The binder covers a mostly helical surface on an HTH luxR-type domain-containing protein from Gordonibacter, where nonpolar side chains lie among charged ones. Every structure and binding outcome here is computed, not measured.

The target: MSSKPSGEPKRADTPWRRTCRGIAELYKLSPRETEIFFLIAKGRNAEYVQQKLVISMHTAKTHIANIYHKLGVHSSQEMLSLIEMFREEDIKSQKQD

The starting minibinder: SGESEEERRQKKVNLLIRDIRPLIRILRDRRRARRESGLGGEEEEEEEEIERAAERFIEFFIRLLARLTPDQAIVEELERRYEEVLSQ

Predicted structure:
């Protein structure tokens, strides 16, 4: 069996998660909005967010709407397209290193 | 038949046209806030790093838009807005 990790070490982010973290920082998402952003960036819907975070459907939808407004997008499809464009530049920057 | 390459390109153009302006506004607002804040040392450096990242993304998005659309007027407008922010 794999060796025990040293406490809860930070795992290396996937390119997608690294991109999403950068977006959350740039657009000043709150800690709660950032948590929800990671879920919806994976394609999860409001129902999943409600159950995962143990909040009301109204609260989940309100947070998602606030995230959309901060990002300047009108749908999950637009949000995912925006993230992919950020990801394209992030990948190029890593290769130039 | 699904979405054509031309349809995907047009959707990307539409998104870029709508979203580059907010990114430029975000950069302007962050630069203004940093100048007006009492931030120093490590906090100021962290904010400057975010601003540099924003600059990199805005420049990339404008170049991408310029490749994908023949509409030079919108590209030139976005470049002018961006340069105005950098000169402040």

Each candidate edits the baseline, the best binder so far.

## Threonine at 18

Does R18->T improve complementarity? The binder's R18, on its first helix, rests against target H74 and forms a salt bridge with E78. No, predicted binding is far worse, and no reliable pose emerges. Threonine is short and neutral, and this baseline may depend on arginine's reach.

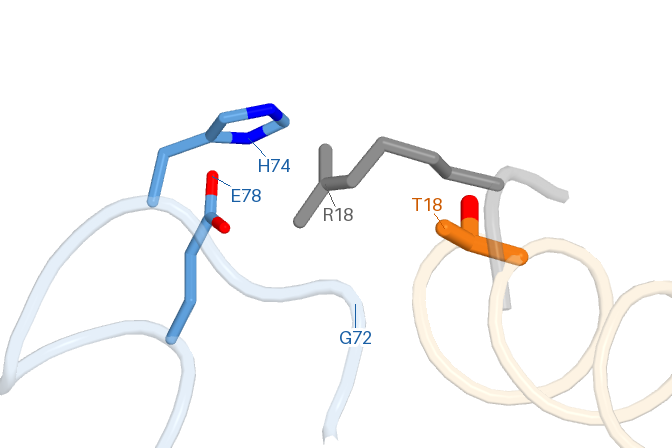
R18->T near target G72, H74 and E78, with the old side chain gray, the new one orange and the target's residues blue. These views use one predicted model apiece and draw its polar contacts as dashes; the discussion ignores those that don't recur across predictions.

## Glutamate at 57, tyrosine at 64

What do F57->E and L64->Y do to affinity? On the binder's second helix, F57 lies against target F86, E89 and D90, while L64 grazes M85 and E88. They lower predicted affinity sharply, leaving the placement uncertain. Glutamate beside two target acids plausibly causes repulsion, though either edit could be responsible.

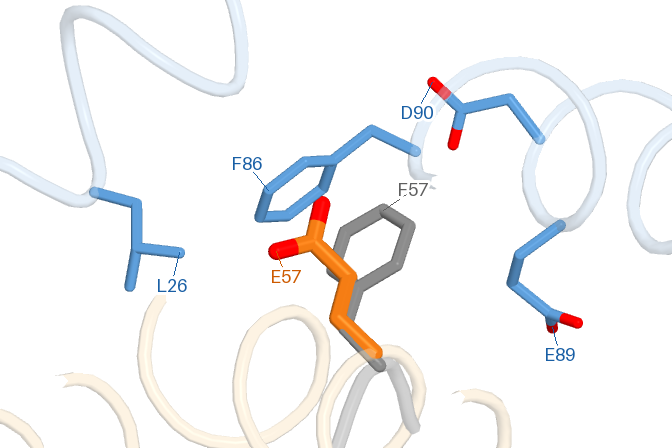
F57->E, laid onto the baseline's pose, near target L26, F86, E89 and D90.

## Glutamine at 18

Is R18->Q likely to improve, impair or maintain binding? This is the arginine that meets target H74 and E78. It likely impairs binding badly, and the pose is unresolved. Glutamine is longer than threonine but also uncharged, so polarity alone seems a poor substitute.

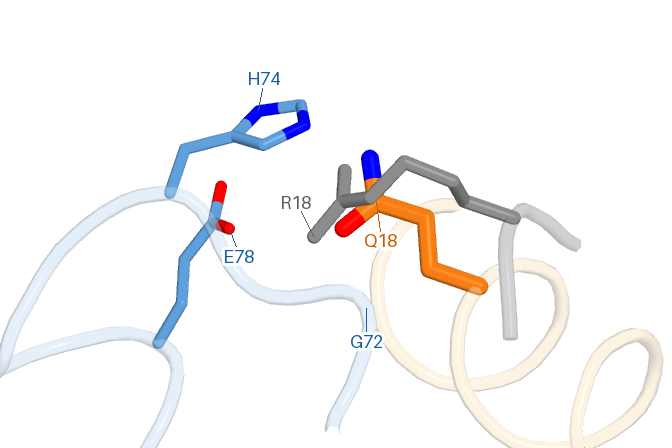
R18->Q, laid onto the baseline's pose, near target G72, H74 and E78.

## Tyrosine at 26, asparagine at 60

Do I26->Y and F60->N make a better fit? The binder's I26 touches target Y27, and its F60 covers target E88, E89 and K92. No, predicted binding worsens, without a dependable pose. Tyrosine may crowd its neighbors, or asparagine may cover too little of those long side chains.

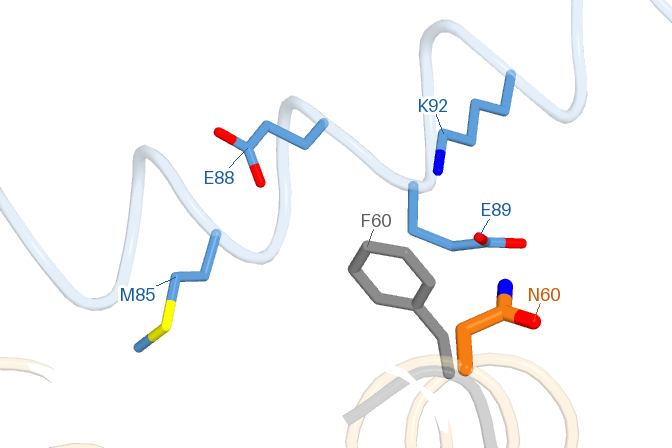
F60->N, laid onto the baseline's pose, near target M85, E88, E89 and K92.

## Tyrosine at 57

What does F57->Y do to affinity? The binder's ring sits against target F86, E89 and D90. The edit raises predicted affinity and joins the baseline.

Tyrosine keeps those contacts and adds a hydrogen bond to target D90, while the binder's L23 and I26 now reach target L26. A ring with a polar tip probably suits this boundary between nonpolar and acidic surface.

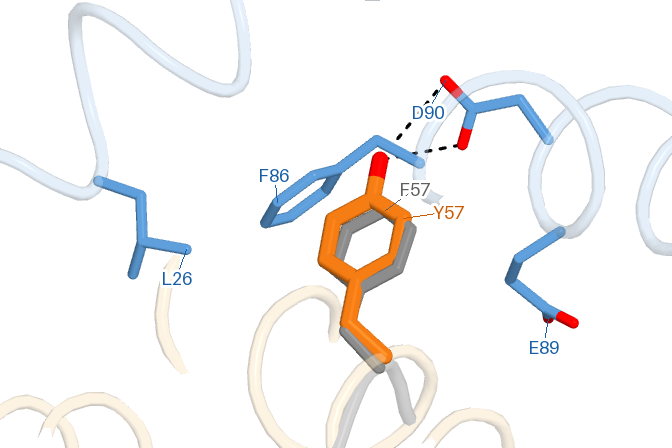
F57->Y near target L26, F86, E89 and D90.

## Alanine at 26

Should we expect I26->A to help, hurt or make no difference? The binder's I26 now nestles against target L26 and Y27. It likely hurts a great deal, and no convincing pose remains. A lone methyl group presumably cannot fill the space beside these nonpolar residues.

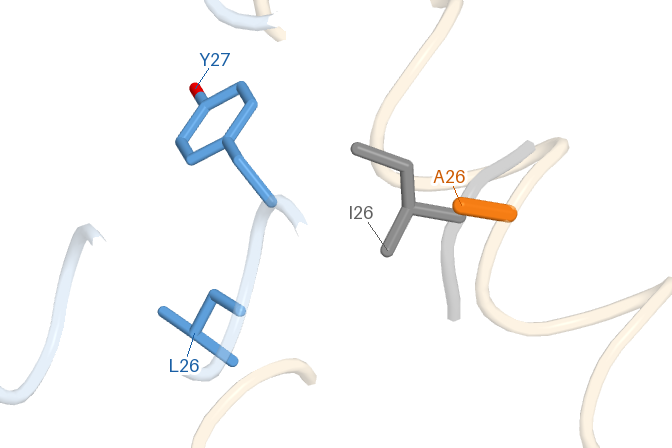
I26->A near target L26 and Y27.

## Glycine at 18

Does R18->G improve the interface? In this baseline, the binder's R18 hydrogen-bonds to the backbone of target G72, besides meeting H74 and E78. No, modelled binding is much worse and the placement unclear. Glycine offers no side chain to the target's loop and may also loosen the binder's helix.

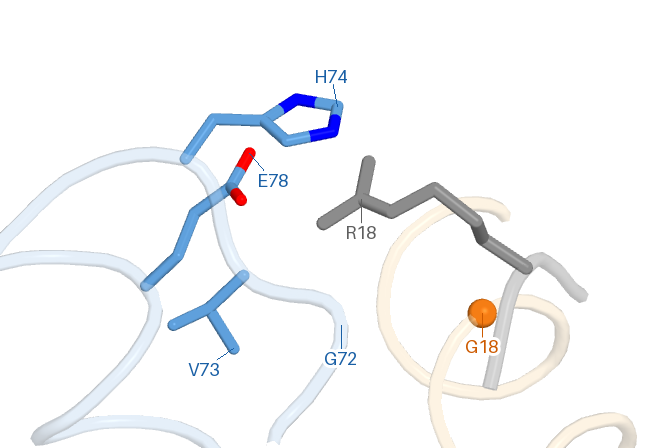
R18->G, laid onto the baseline's pose, near target G72, V73, H74 and E78.

## Arginines at 57 and 60

How do Y57->R and F60->R affect affinity? Together, these binder rings cover target F86, E88, E89, D90 and K92, with Y57 hydrogen-bonded to D90. Predicted affinity falls steeply, and the pose is unreliable. Arginines might pair with the acids, but that apparently cannot replace the aromatic packing. Neither edit can be blamed individually.

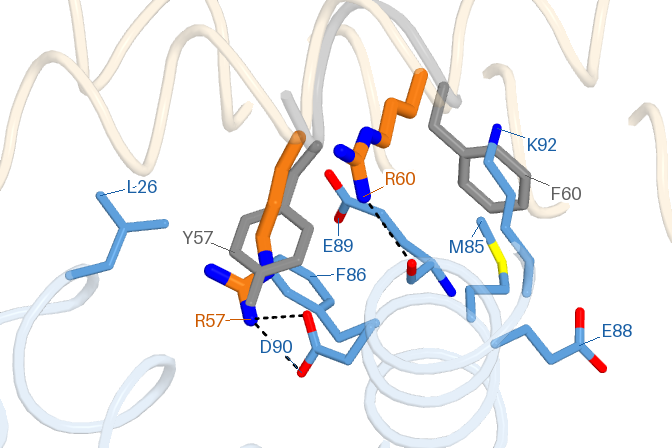
Y57->R and F60->R near target L26, M85, F86, E88, E89, D90 and K92.

## Aspartate at 30

Will R30->D strengthen, weaken or preserve binding? The binder's R30 hydrogen-bonds to the backbone of target E25 and L26, and leans on K28 despite their shared positive charge. It likely weakens binding severely, with no settled pose. Aspartate cannot donate to backbone carbonyls, and those bonds probably matter more than relieving the repulsion.

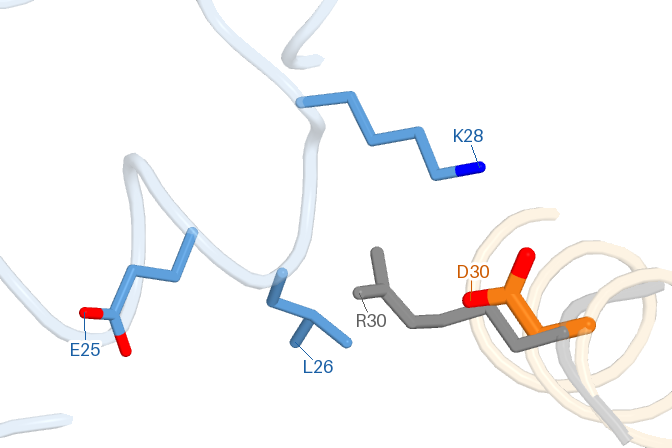
R30->D, laid onto the baseline's pose, near target E25, L26 and K28.

## Phenylalanine at 23, methionine at 64

Do L23->F and L64->M improve complementarity? The binder's L23 fits against target L26, Y27 and F86, and its L64 touches target M85. No, computed binding is far worse, and the arrangement is uncertain. A ring may be too bulky at 23, though the methionine could also contribute.

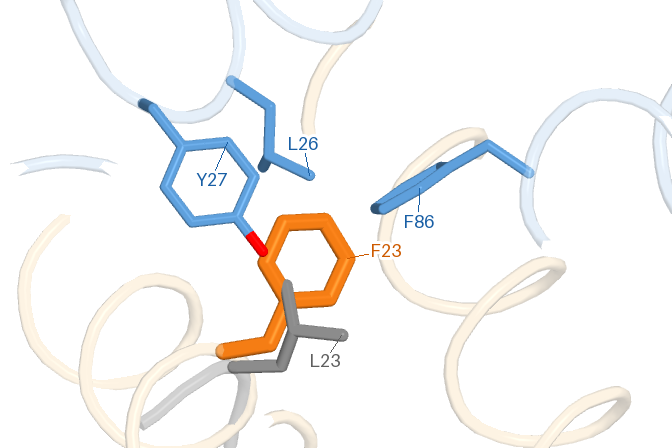
L23->F, laid onto the baseline's pose, near target L26, Y27 and F86.

## Serine at 19

What happens to affinity with D19->S? The binder's D19, on the first helix, only brushes target L71, G72, V73 and L82. Predicted affinity rises greatly, and this candidate becomes the baseline.

Serine makes just glancing contact with target Y27, L71 and L82, so new contacts don't explain the gain. More likely, the edit removes a charge that is costly to shield from water beside nonpolar side chains.

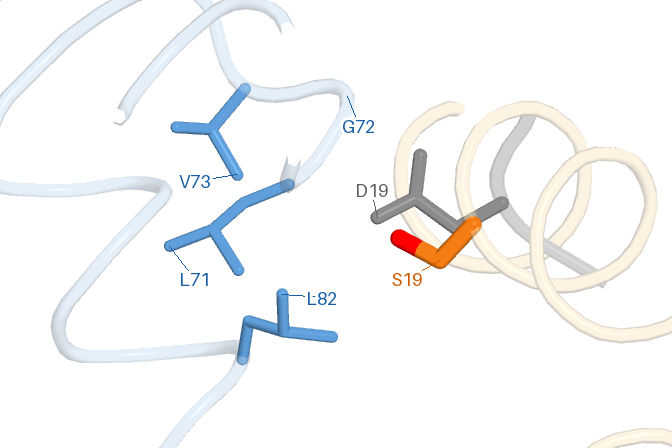
D19->S near target L71, G72, V73 and L82.

## Alanine at 19, leucine at 48

Are S19->A and E48->L likely to improve, impair or maintain binding? The binder's S19 skims target Y27, L71 and L82, while its E48 has no lasting target contact. They likely maintain it, and the baseline stays.

Alanine grazes only target L82, and the new leucine still makes no consistent contact. Unless the edits offset each other, being small and neutral seems to matter more at 19 than having a hydroxyl.

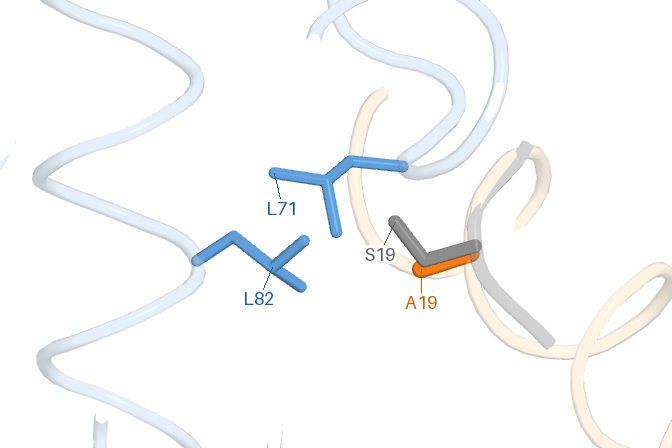
S19->A near target L71 and L82.

## Isoleucine at 22, lysine at 64

Do P22->I and L64->K give a better fit? The binder's P22, within the first helix, has no regular target partner, and its L64 rests on target M85. Yes, predicted binding improves, and both edits carry forward.

I22 meets target Y27, while K64 keeps the M85 contact and adds a salt bridge to target E88. The binder's K12 loses touch with M85. Replacing proline may also steady the helix, but the two edits' contributions cannot be separated.

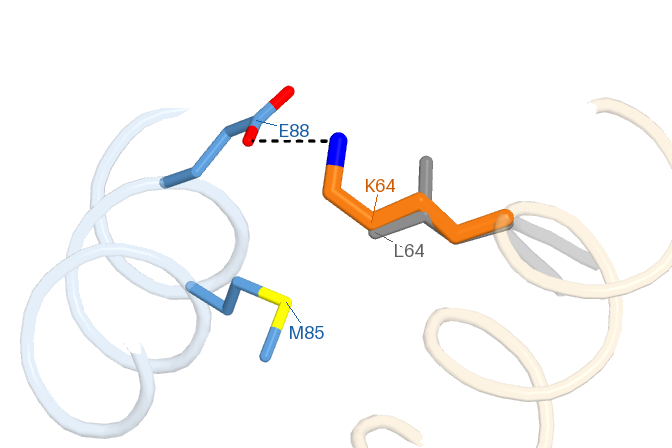
L64->K near target M85 and E88.

## Isoleucine at 18

What does R18->I do to affinity? The binder's R18 still engages target G72, H74 and E78. It leaves predicted affinity about the same, so the baseline keeps arginine.

Isoleucine lies against target G72 without the hydrogen bond or salt bridge, and the binder's L15 loses contact with target E78. The salt bridge therefore looks dispensable here. Nonpolar packing may compensate, or this baseline may be more forgiving than those that received threonine, glutamine and glycine.

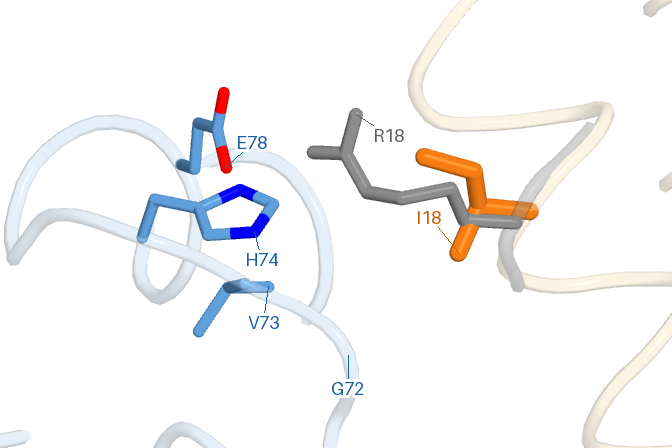
R18->I near target G72, V73, H74 and E78.

## Tyrosine at 23

Would L23->Y help, harm or preserve binding? The binder's L23 sits among target L26, Y27 and F86. It likely harms binding greatly.

Tyrosine touches the same residues, but the binder's R30 loses its hydrogen bond to the backbone of target L26. The larger ring may nudge the helix out of place, which would also fit the candidate carrying phenylalanine here.

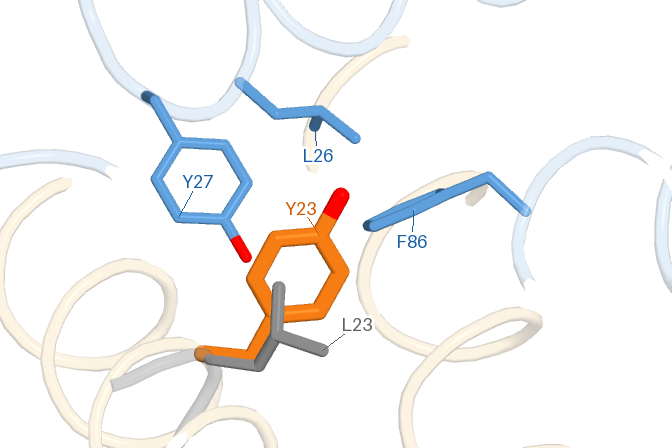
L23->Y near target L26, Y27 and F86.

## Valine at 61

Does F61->V improve complementarity? The binder's F61, on the second helix, spans target L82, M85 and F86. No, predicted binding worsens.

Valine reaches only F86, and the binder's L15, L23 and I26 lose target M85, F86 and L26, respectively. Binder K12 regains target M85, while R18 and the backbone of S19 gain hydrogen bonds to target H74 and Y27. These apparently cannot offset the thinner nonpolar packing.

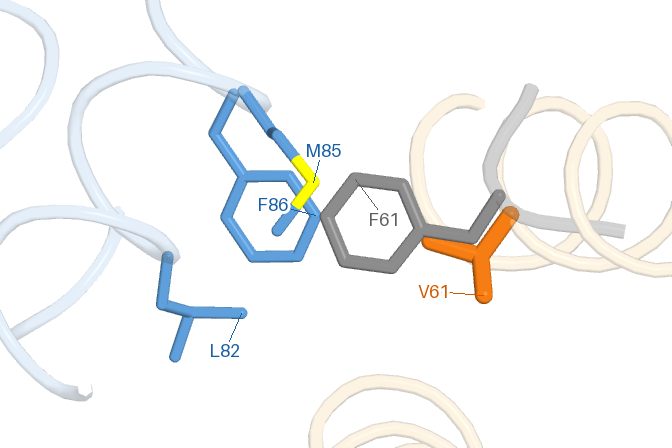
F61->V near target L82, M85 and F86.

## What this target wants

The best design carries D19->S, P22->I, F57->Y and L64->K. It has a confidently modelled interface and is predicted to bind far better than the start.

Its sequence: SGESEEERRQKKVNLLIRSIRILIRILRDRRRARRESGLGGEEEEEEEEIERAAERYIEFFIRKLARLTPDQAIVEELERRYEEVLSQ

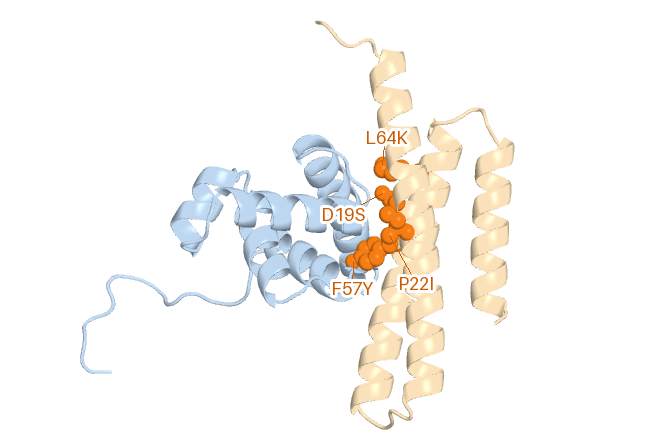
The final complex, with the target pale blue, the binder pale orange and side chains that differ from the start as orange spheres.

The predictions favor a closely fitted nonpolar center. Binder L23 and I26, joined by I22, cover the patch around target L26 and Y27. Binder F61 spans target L82, M85 and F86, with L15 and L16 also on M85. Position 19 is best small and uncharged.

Around that center, they favor side chains that pack while making polar contacts: binder Y57 with target D90, R30 with the backbone of target E25 and L26, and probably K64 with target E88. Binder F60 appears worth keeping, though it was never edited alone. Arginine suits position 18, and isoleucine does about as well in the best design.

They disfavor aspartate at binder positions 19 and 30, rings at 23, small replacements at 26 or 61, and threonine, glutamine or glycine at 18. Paired edits also caution against trading the rings at 57 and 60 for charged or small polar residues.